Nanobody mutations against a Streptomyces DUF4158 domain-containing protein

The surface covered by the binder on this Streptomyces DUF4158 domain-containing protein is mostly helical, with a few loop residues, and mixes hydrophobic and charged side chains. The binder is a 126-residue nanobody. All structures and outcomes described here come from computation, and none has been measured in an experiment.

Target sequence: MARTPLDLDELVEHWTLLKDEQALVSGKRGATRLGLAVLLKFYTQYGRFPRNRAELPGEAVEFVARSVQVPASELWVRWSAGRRRCTGRGR

Starting nanobody: EVQLQASGGGLVQAGGSLRLSCAASGRTDSIFLVAWFRQAPGKEREFVTAIDWFLGKTSYTDSVKGRFTISRDNAKNTVYLEMNSLKPEDTAVYYCATSLEVGAIGRRFKPSNTYWGQGTQVTVSS

Backbone model:
């Protein structure tokens, strides 16, 4: 888990979807939309995808979750099932 | 759409205090960030402070740090700006704004596609 809290300046600068980024995620729903948004913002900062859940700051995930109106808990369920599609929700 | 109304301005002496309110109405379920901006005579509108509606994280421009405090009351859909140790250079029309699109361009805290209500005048006499 992250040891350093993010301030609002960092959240706004690095974890806010731009108009073209919003367009990229707009065709997705639920956990897929949130997951795409989080991975997109991580990639724009670090030039790679996160290796594990610990690299995703919880406050950043909550911030992005609010902006796409998907509960952050849905990302963690999806991440836990990462090598497979989301179990039990199949449709 | 969201409608924002800033209020609480007035005339105060330097060193004084004032509290501004920003009341939100309409589609308040879309409130993400609320920011205060100000525009002094002959100057461009500038960012003052912002608060994240969900996490409560705040940001302040350097010139107001330690003197101004932003807070929120989600039950009333209202954001407050408590201004202390006021200086004549704080004289301006104060605006509140909200936007869902605060990206890299919004690093200067000038949200695009936001609704700007009428401002409230703050005048600080020396």

Numbering runs sequentially along each chain and follows no antibody convention. On the target, the site comprises helical Leu8, Asp9, Leu11, Val12, Glu13, Glu59, Glu62, Phe63, Arg66 and Ser67, with Asp7, Thr16 and Leu18 in loops. All mutations are in the binder, and each round is built on and compared with the current lead. That is initially the starting design, which has no reliably predicted binding mode.

Round 1 combines F32H in CDR1, D52W in CDR2 and E101Q in CDR3, and ranks worse. Neither design is placed on the target with confidence, so contacts cannot explain the difference.

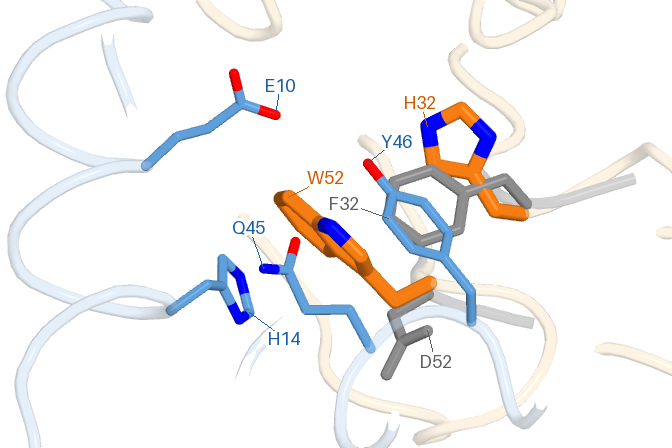
F32H and D52W near target Glu10, His14, Gln45 and Tyr46, with the old binder overlaid on the new pose; old side chains are gray, new ones orange and target residues blue. In every panel, a dashed line is a polar contact in that particular model; the text follows the consensus of the predictions, so the two can differ.

In round 2, F54S in CDR2 with A104R in CDR3 comes out ahead in the prediction and becomes the current lead. A defined pose emerges: binder Ser54 rests against target Arg66, while binder Arg104 lies along target Val12, Glu13 and Leu18 and forms a salt bridge to Glu13. A smaller residue at 54 and a positive charge near an acidic helix could both help, but their effects are not separated.

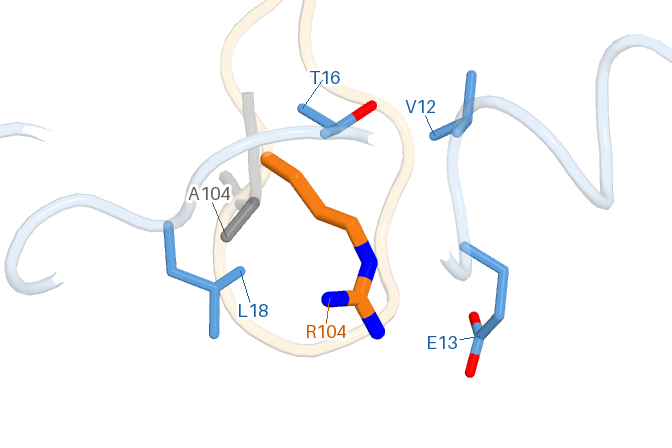
A104R with target Val12, Glu13, Thr16 and Leu18, the old binder overlaid on the new pose.

Round 3, F32Y with L55N, is predicted to be severely damaging. In the lead, binder Phe32 sits against target Phe63, Arg66 and Ser67, and binder Leu55 in CDR2 against target Glu59. The variant has no dependable pose. Both mutations add polarity, which may disrupt nonpolar packing.

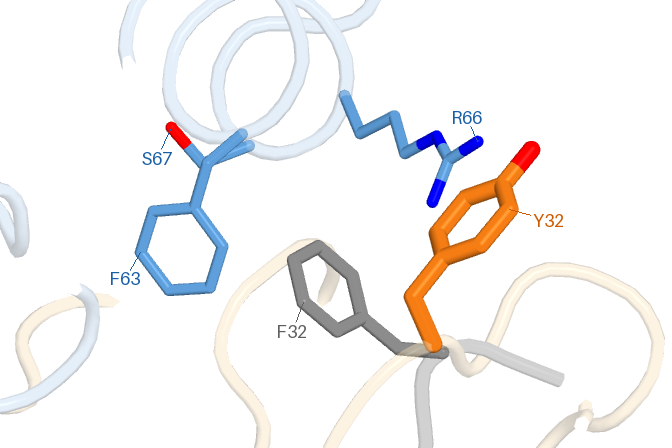
F32Y with target Phe63, Arg66 and Ser67.

L55F alone, in round 4, ranks far worse. The contact of binder Leu55 with target Glu59 gives way to an uncertain placement of the whole nanobody. Phenylalanine is also hydrophobic, so size or shape probably matters here.

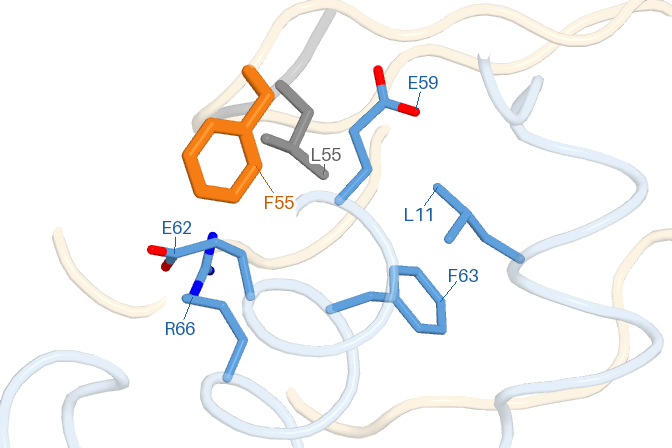
L55F with target Leu11, Glu59, Glu62, Phe63 and Arg66.

Round 5 introduces D52T, S54V and R107N, and falls far behind in the prediction. Binder Ser54 had contacted target Arg66, while binder Asp52 only grazed target Leu8 and Phe63, and binder Arg107 in CDR3 grazed target Glu13. The pose becomes unreliable, perhaps because an acid and a hydroxyl are removed near Arg66, though no single mutation can be blamed.

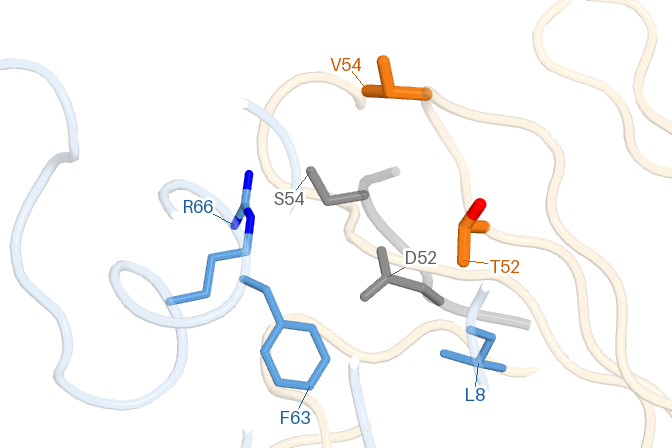
D52T and S54V with target Leu8, Phe63 and Arg66.

The round 6 pair, D52Y and S54E, is predicted to be strongly deleterious. Glutamate could in principle pair with target Arg66, which binder Ser54 contacts, but no credible complex results. A bulky tyrosine may not fit where binder Asp52 skims target Leu8 and Phe63.

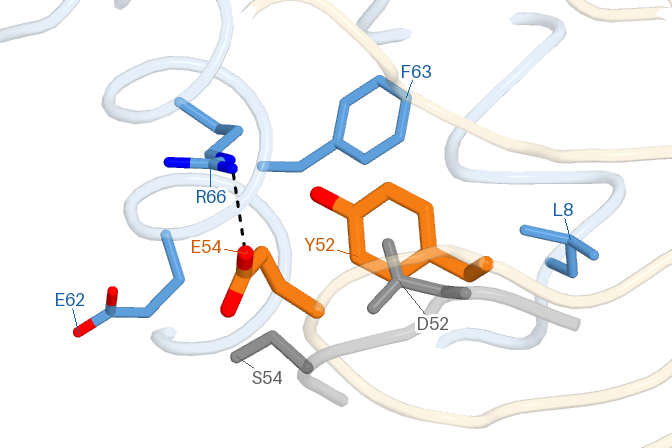
D52Y and S54E with target Leu8, Glu62, Phe63 and Arg66.

Round 7 tests L55P with S59D, both in CDR2, and ranks much worse. In the lead, binder Leu55 meets target Glu59, and binder Ser59 touches target Leu8 and hydrogen-bonds to Asp9. Proline restricts the backbone and aspartate would face a like charge, so either could account for the loss of a defined pose.

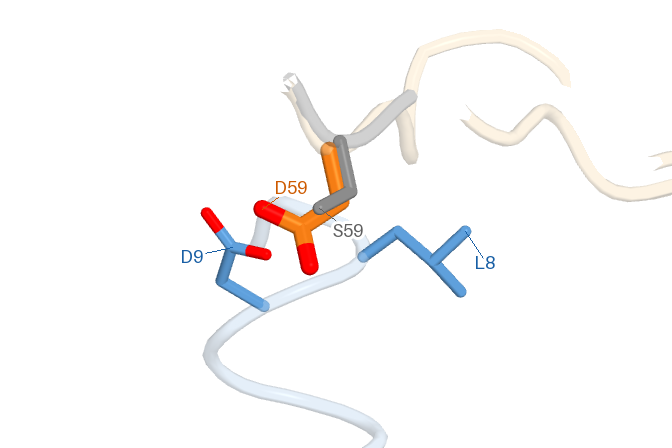
S59D with target Leu8 and Asp9, the variant overlaid on the earlier pose.

With F32A and L55I, round 8 comes out far behind in the prediction. Alanine removes the ring that covered target Phe63, Arg66 and Ser67, and isoleucine shifts the branch point of the side chain facing target Glu59. The binder is no longer reliably placed, possibly because it fills this surface less well.

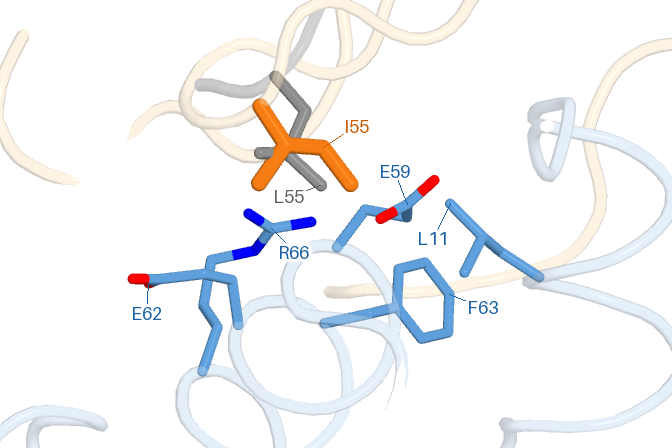
L55I with target Leu11, Glu59, Glu62, Phe63 and Arg66.

Round 9 brings together D52E, L55Y and G106Y, and is predicted to be deleterious. Binder Asp52 had lightly touched target Leu8 and Phe63, binder Leu55 had met target Glu59, and Gly106 in CDR3 had no consistent partner. All of the replacements are larger, and crowding may explain why the pose becomes uncertain.

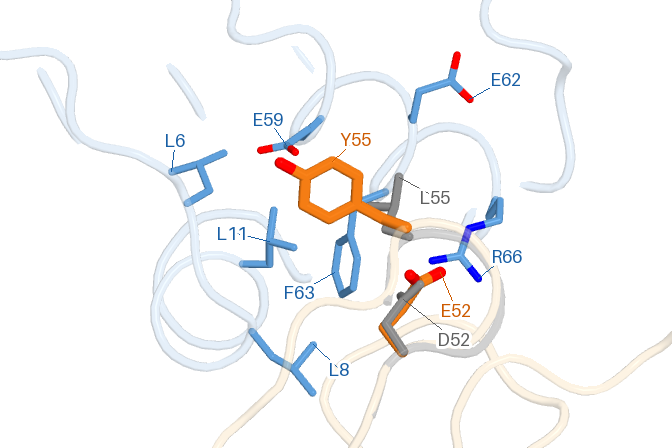
L55Y and D52E with target Leu8, Glu59, Phe63 and Arg66, the variant overlaid on the earlier pose.

In round 10, S54T, K57V and R107V are together predicted to be advantageous, and the variant becomes the current lead. Binder Thr54 keeps the contact with target Arg66 and adds a hydrogen bond to it. In CDR2, Lys57 had reached target Leu6, Asp7, Leu8 and Leu11, with a hydrogen bond to the Leu6 backbone and a salt bridge to Glu59; Val57 retains only the packing on Asp7 and Leu8. Binder Val107 brushes target Val12 instead of Glu13, and binder Arg104 loses its contact and salt bridge with Glu13. Those salt bridges thus appear dispensable, although the source of the gain is unresolved.

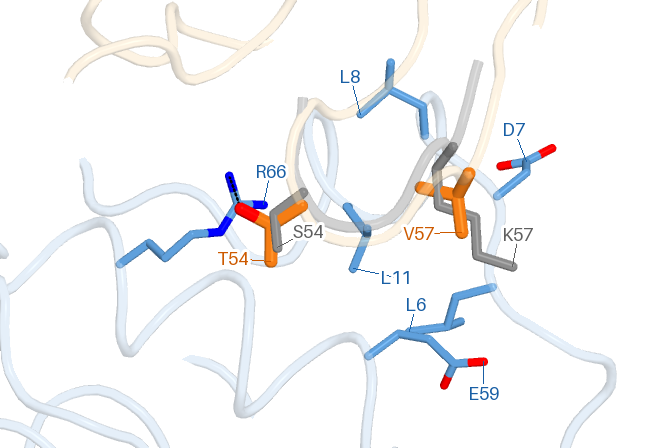
K57V and S54T with target Leu6, Asp7, Leu8, Leu11, Glu59 and Arg66.

Round 11, comprising T54W, L55H and G103N, ranks far worse. In the lead, binder Thr54 hydrogen-bonds to target Arg66, binder Leu55 spans target Glu59, Glu62 and Phe63, and Gly103 in CDR3 just reaches target Val12. No trustworthy pose remains, and rings at both 54 and 55 may be too much for this part of CDR2.

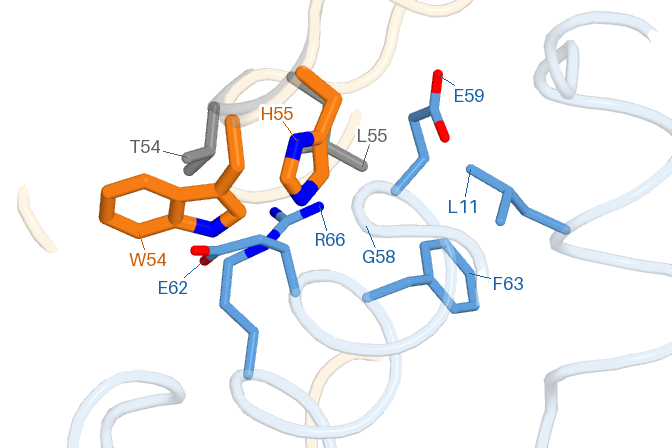
L55H and T54W with target Glu59, Glu62, Phe63 and Arg66, the variant overlaid on the earlier pose.

F32Y returns alongside S59G in round 12, and the pair is predicted to be highly damaging. Binder Phe32 had lain against target Phe63, Arg66 and Ser67, with a backbone hydrogen bond to Arg66. Glycine removes the serine side chain from beside target Leu8 and Asp9, its hydrogen-bond partner. The pose is again unreliable, which casts suspicion on Tyr32 without isolating it.

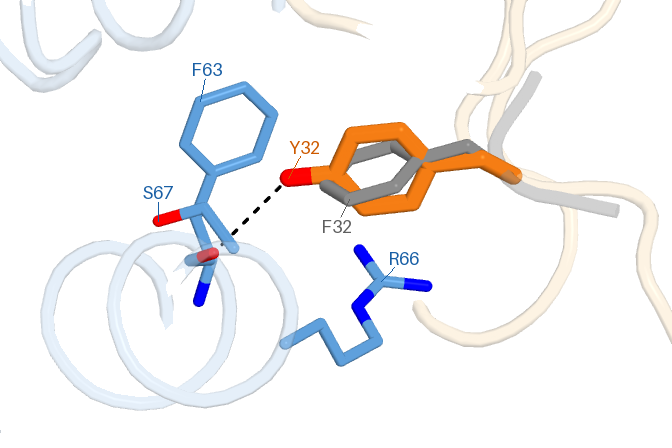
F32Y with target Phe63, Arg66 and Ser67.

Round 13 makes S99R and N113Y in CDR3, ranks better and supplies the new lead. Neither position had a persistent target contact; now Arg99 grazes target Val12, and Tyr113 still has none. Elsewhere, binder Leu55 trades target Glu59 for Arg66, binder Val57 gains target Leu11, and binder Arg104 regains target Glu13. Binder Ser59 and Val102 lose their packing on target Leu8 and Thr16, respectively. Direct contacts explain little, so the mutations may act through loop conformation.

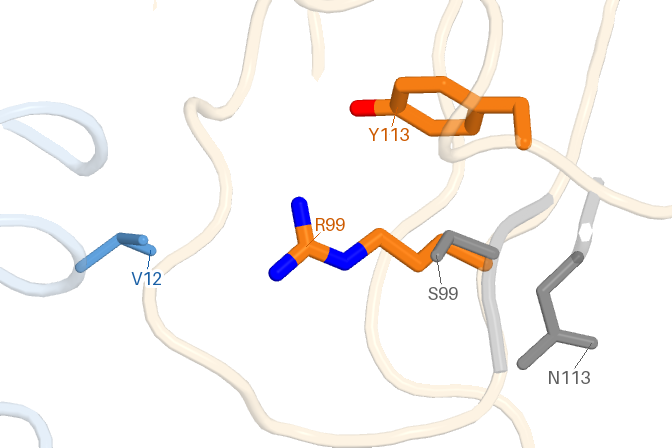
S99R and N113Y with target Val12, the old binder overlaid on the new pose.

The CDR2 mutations A50G and L55V, in round 14, come out behind in the prediction. Binder position 50 touches target Leu8 lightly in both designs. Binder Leu55 had covered target Glu62, Phe63 and Arg66, whereas the shorter valine meets only Glu59 and Glu62. Target Arg66 also loses its packing with binder Phe32 and its salt bridge with binder Asp52, suggesting that these contacts support one another.

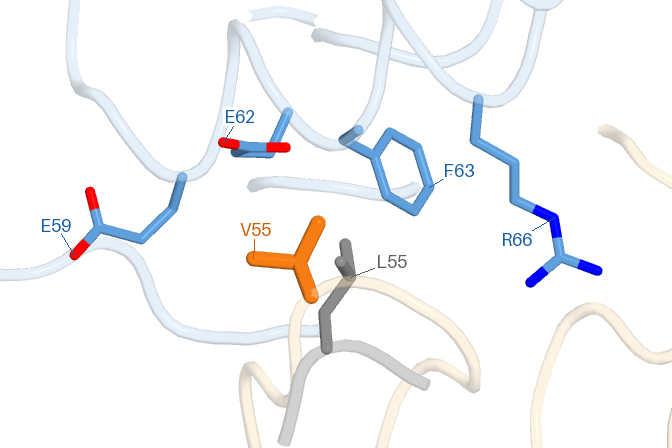
L55V with target Glu59, Glu62, Phe63 and Arg66.

Round 15 isolates F32P, which is predicted to be deleterious. Binder Phe32 lies against target Phe63 and Arg66, but proline makes no lasting contact. Binder Leu55 also loses target Arg66, and binder Arg104 loses target Glu13 and Thr16. New packing of binder Asp52 on target Leu8 and binder Val102 on target Phe63 apparently cannot replace the ring.

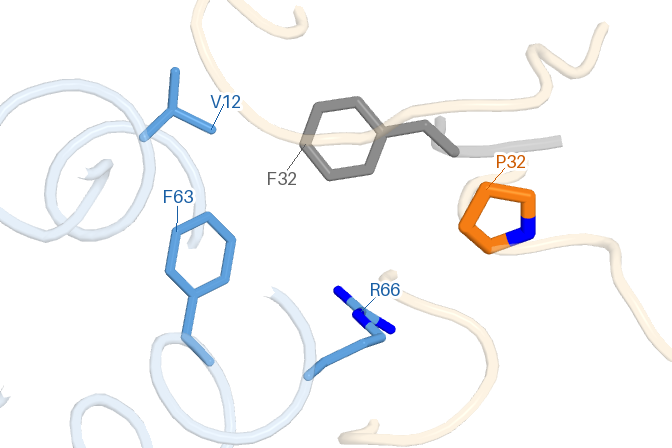
F32P with target Val12, Phe63 and Arg66.

In round 16, L33F in CDR1 with R108F in CDR3 ranks worse. Binder Phe33 extends the leucine's contact with target Leu8 to Val12 and Phe63, but Phe108 forfeits the arginine's salt bridge to target Asp9 and finds no stable partner. Binder Thr54 regains its hydrogen bond to target Arg66 and binder Val102 reaches target Phe63, while binder Phe32 loses Phe63 and Leu55 loses Arg66. The missing charge pair or the displaced packing could be responsible.

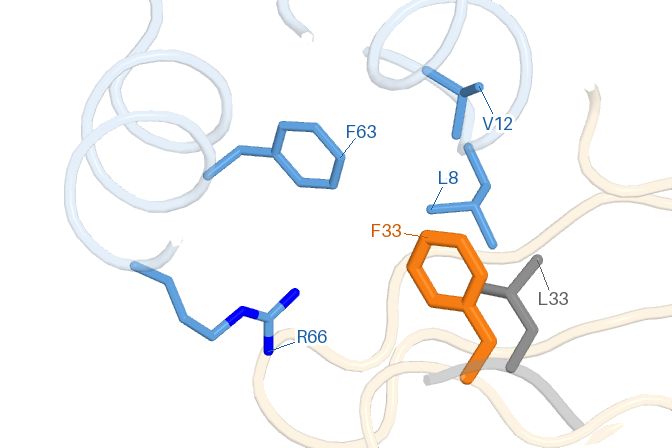
L33F with target Leu8, Val12, Phe63 and Arg66.

Round 17 pairs L33Y with R104Q and is predicted to be damaging. Binder Tyr33 adds target Val12 to Leu8. Binder Gln104 keeps target Thr16 and Leu18, exchanging packing on Glu13 for a hydrogen bond to its backbone. Binder Asp52 gains target Leu8 and Thr54 bonds to target Arg66, but binder Phe32, Leu55 and Val107 lose target Phe63, Arg66 and Val12, respectively. The losses shared with round 16 suggest that a ring at 33 displaces neighboring contacts.

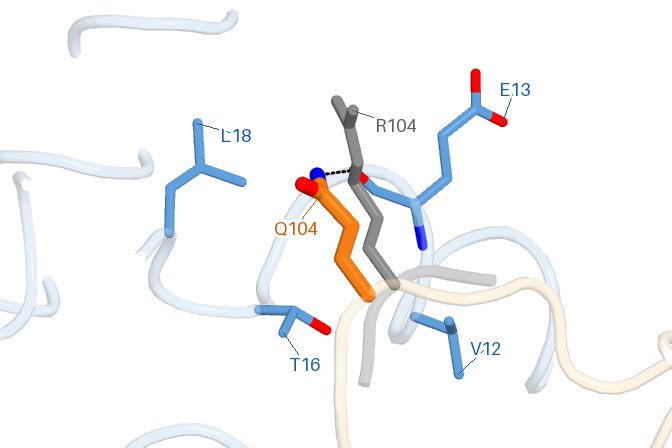
R104Q with target Val12, Glu13, Thr16 and Leu18.

T54E with V57I, in round 18, is predicted to be neutral, and the lead is unchanged. Binder Glu54 turns a marginal contact with target Arg66 into a salt bridge, and Ile57 adds target Glu59 to Asp7, Leu8 and Leu11. These additions bring no clear gain, perhaps because burying charge carries a cost. Glutamate is evidently accommodated at 54 here, which points toward D52Y as the problem in round 6, although the backgrounds differ.

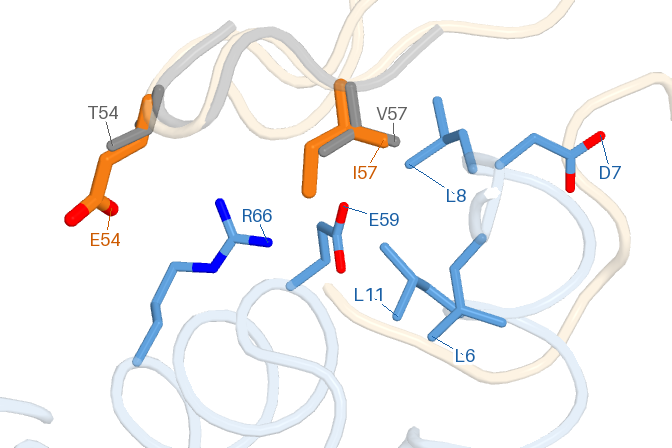
V57I and T54E with target Asp7, Leu8, Leu11, Glu59 and Arg66.

Round 19 makes the single mutation V57F, which is predicted to be beneficial and is carried forward. Like valine, binder Phe57 contacts target Leu8 and Leu11, but it exchanges Asp7 for Glu59. Binder Thr54 recovers its hydrogen bond to target Arg66, while binder Leu55 loses target Glu62. The broad ring plausibly covers the target leucines better than the aliphatic side chains tried here.

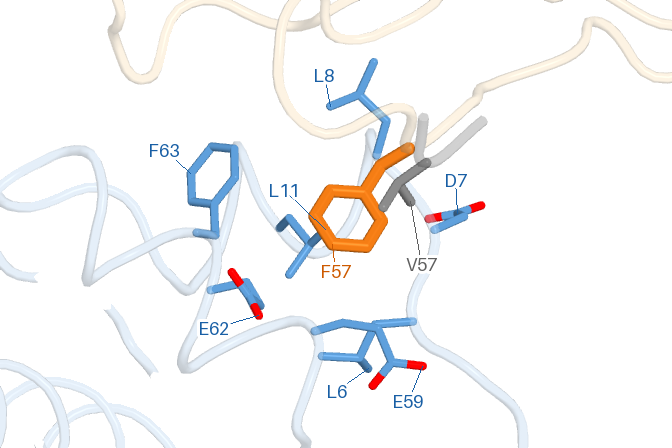
V57F with target Asp7, Leu8, Leu11, Glu59 and Phe63.

The round 19 design is the best overall. It carries F54T, K57F, S99R, A104R, R107V and N113Y, ranks far better than the start, and has a confidently predicted interface.

Final nanobody: EVQLQASGGGLVQAGGSLRLSCAASGRTDSIFLVAWFRQAPGKEREFVTAIDWTLGFTSYTDSVKGRFTISRDNAKNTVYLEMNSLKPEDTAVYYCATRLEVGRIGVRFKPSYTYWGQGTQVTVSS

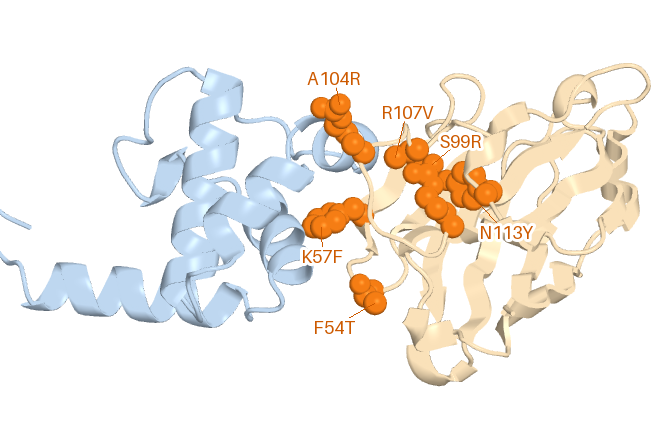
The final complex, with the target pale blue, the binder pale orange and side chains that differ from the start as orange spheres.

For this target, the predictions favor hydrophobic coverage of Leu8, Leu11, Val12 and Phe63, with polar partners for Arg66 and Asp9. Around target Phe63 and Arg66, they favor phenylalanine at binder position 32 and leucine at 55, supported by a salt bridge to Arg66 from binder Asp52 and a hydrogen bond from Thr54. Around target Leu8, they favor an aromatic ring at binder position 57, leucine at 33 and valine at 107, with binder Thr58 forming a backbone-to-backbone hydrogen bond. Target Asp9 pairs with the hydroxyl of binder Ser59 and the positive charge of Arg108, while the long side chain of binder Arg104 covers target Thr16 and Leu18.

The predictions argue against replacing binder Phe32 or Leu55, most directly for F32P and L55F. With less certainty, because the mutations came in combinations, they also disfavor rings at binder positions 33, 52 and 54, and the removal of partners for target Asp9. An added salt bridge or a wider contact does not by itself ensure stronger predicted binding.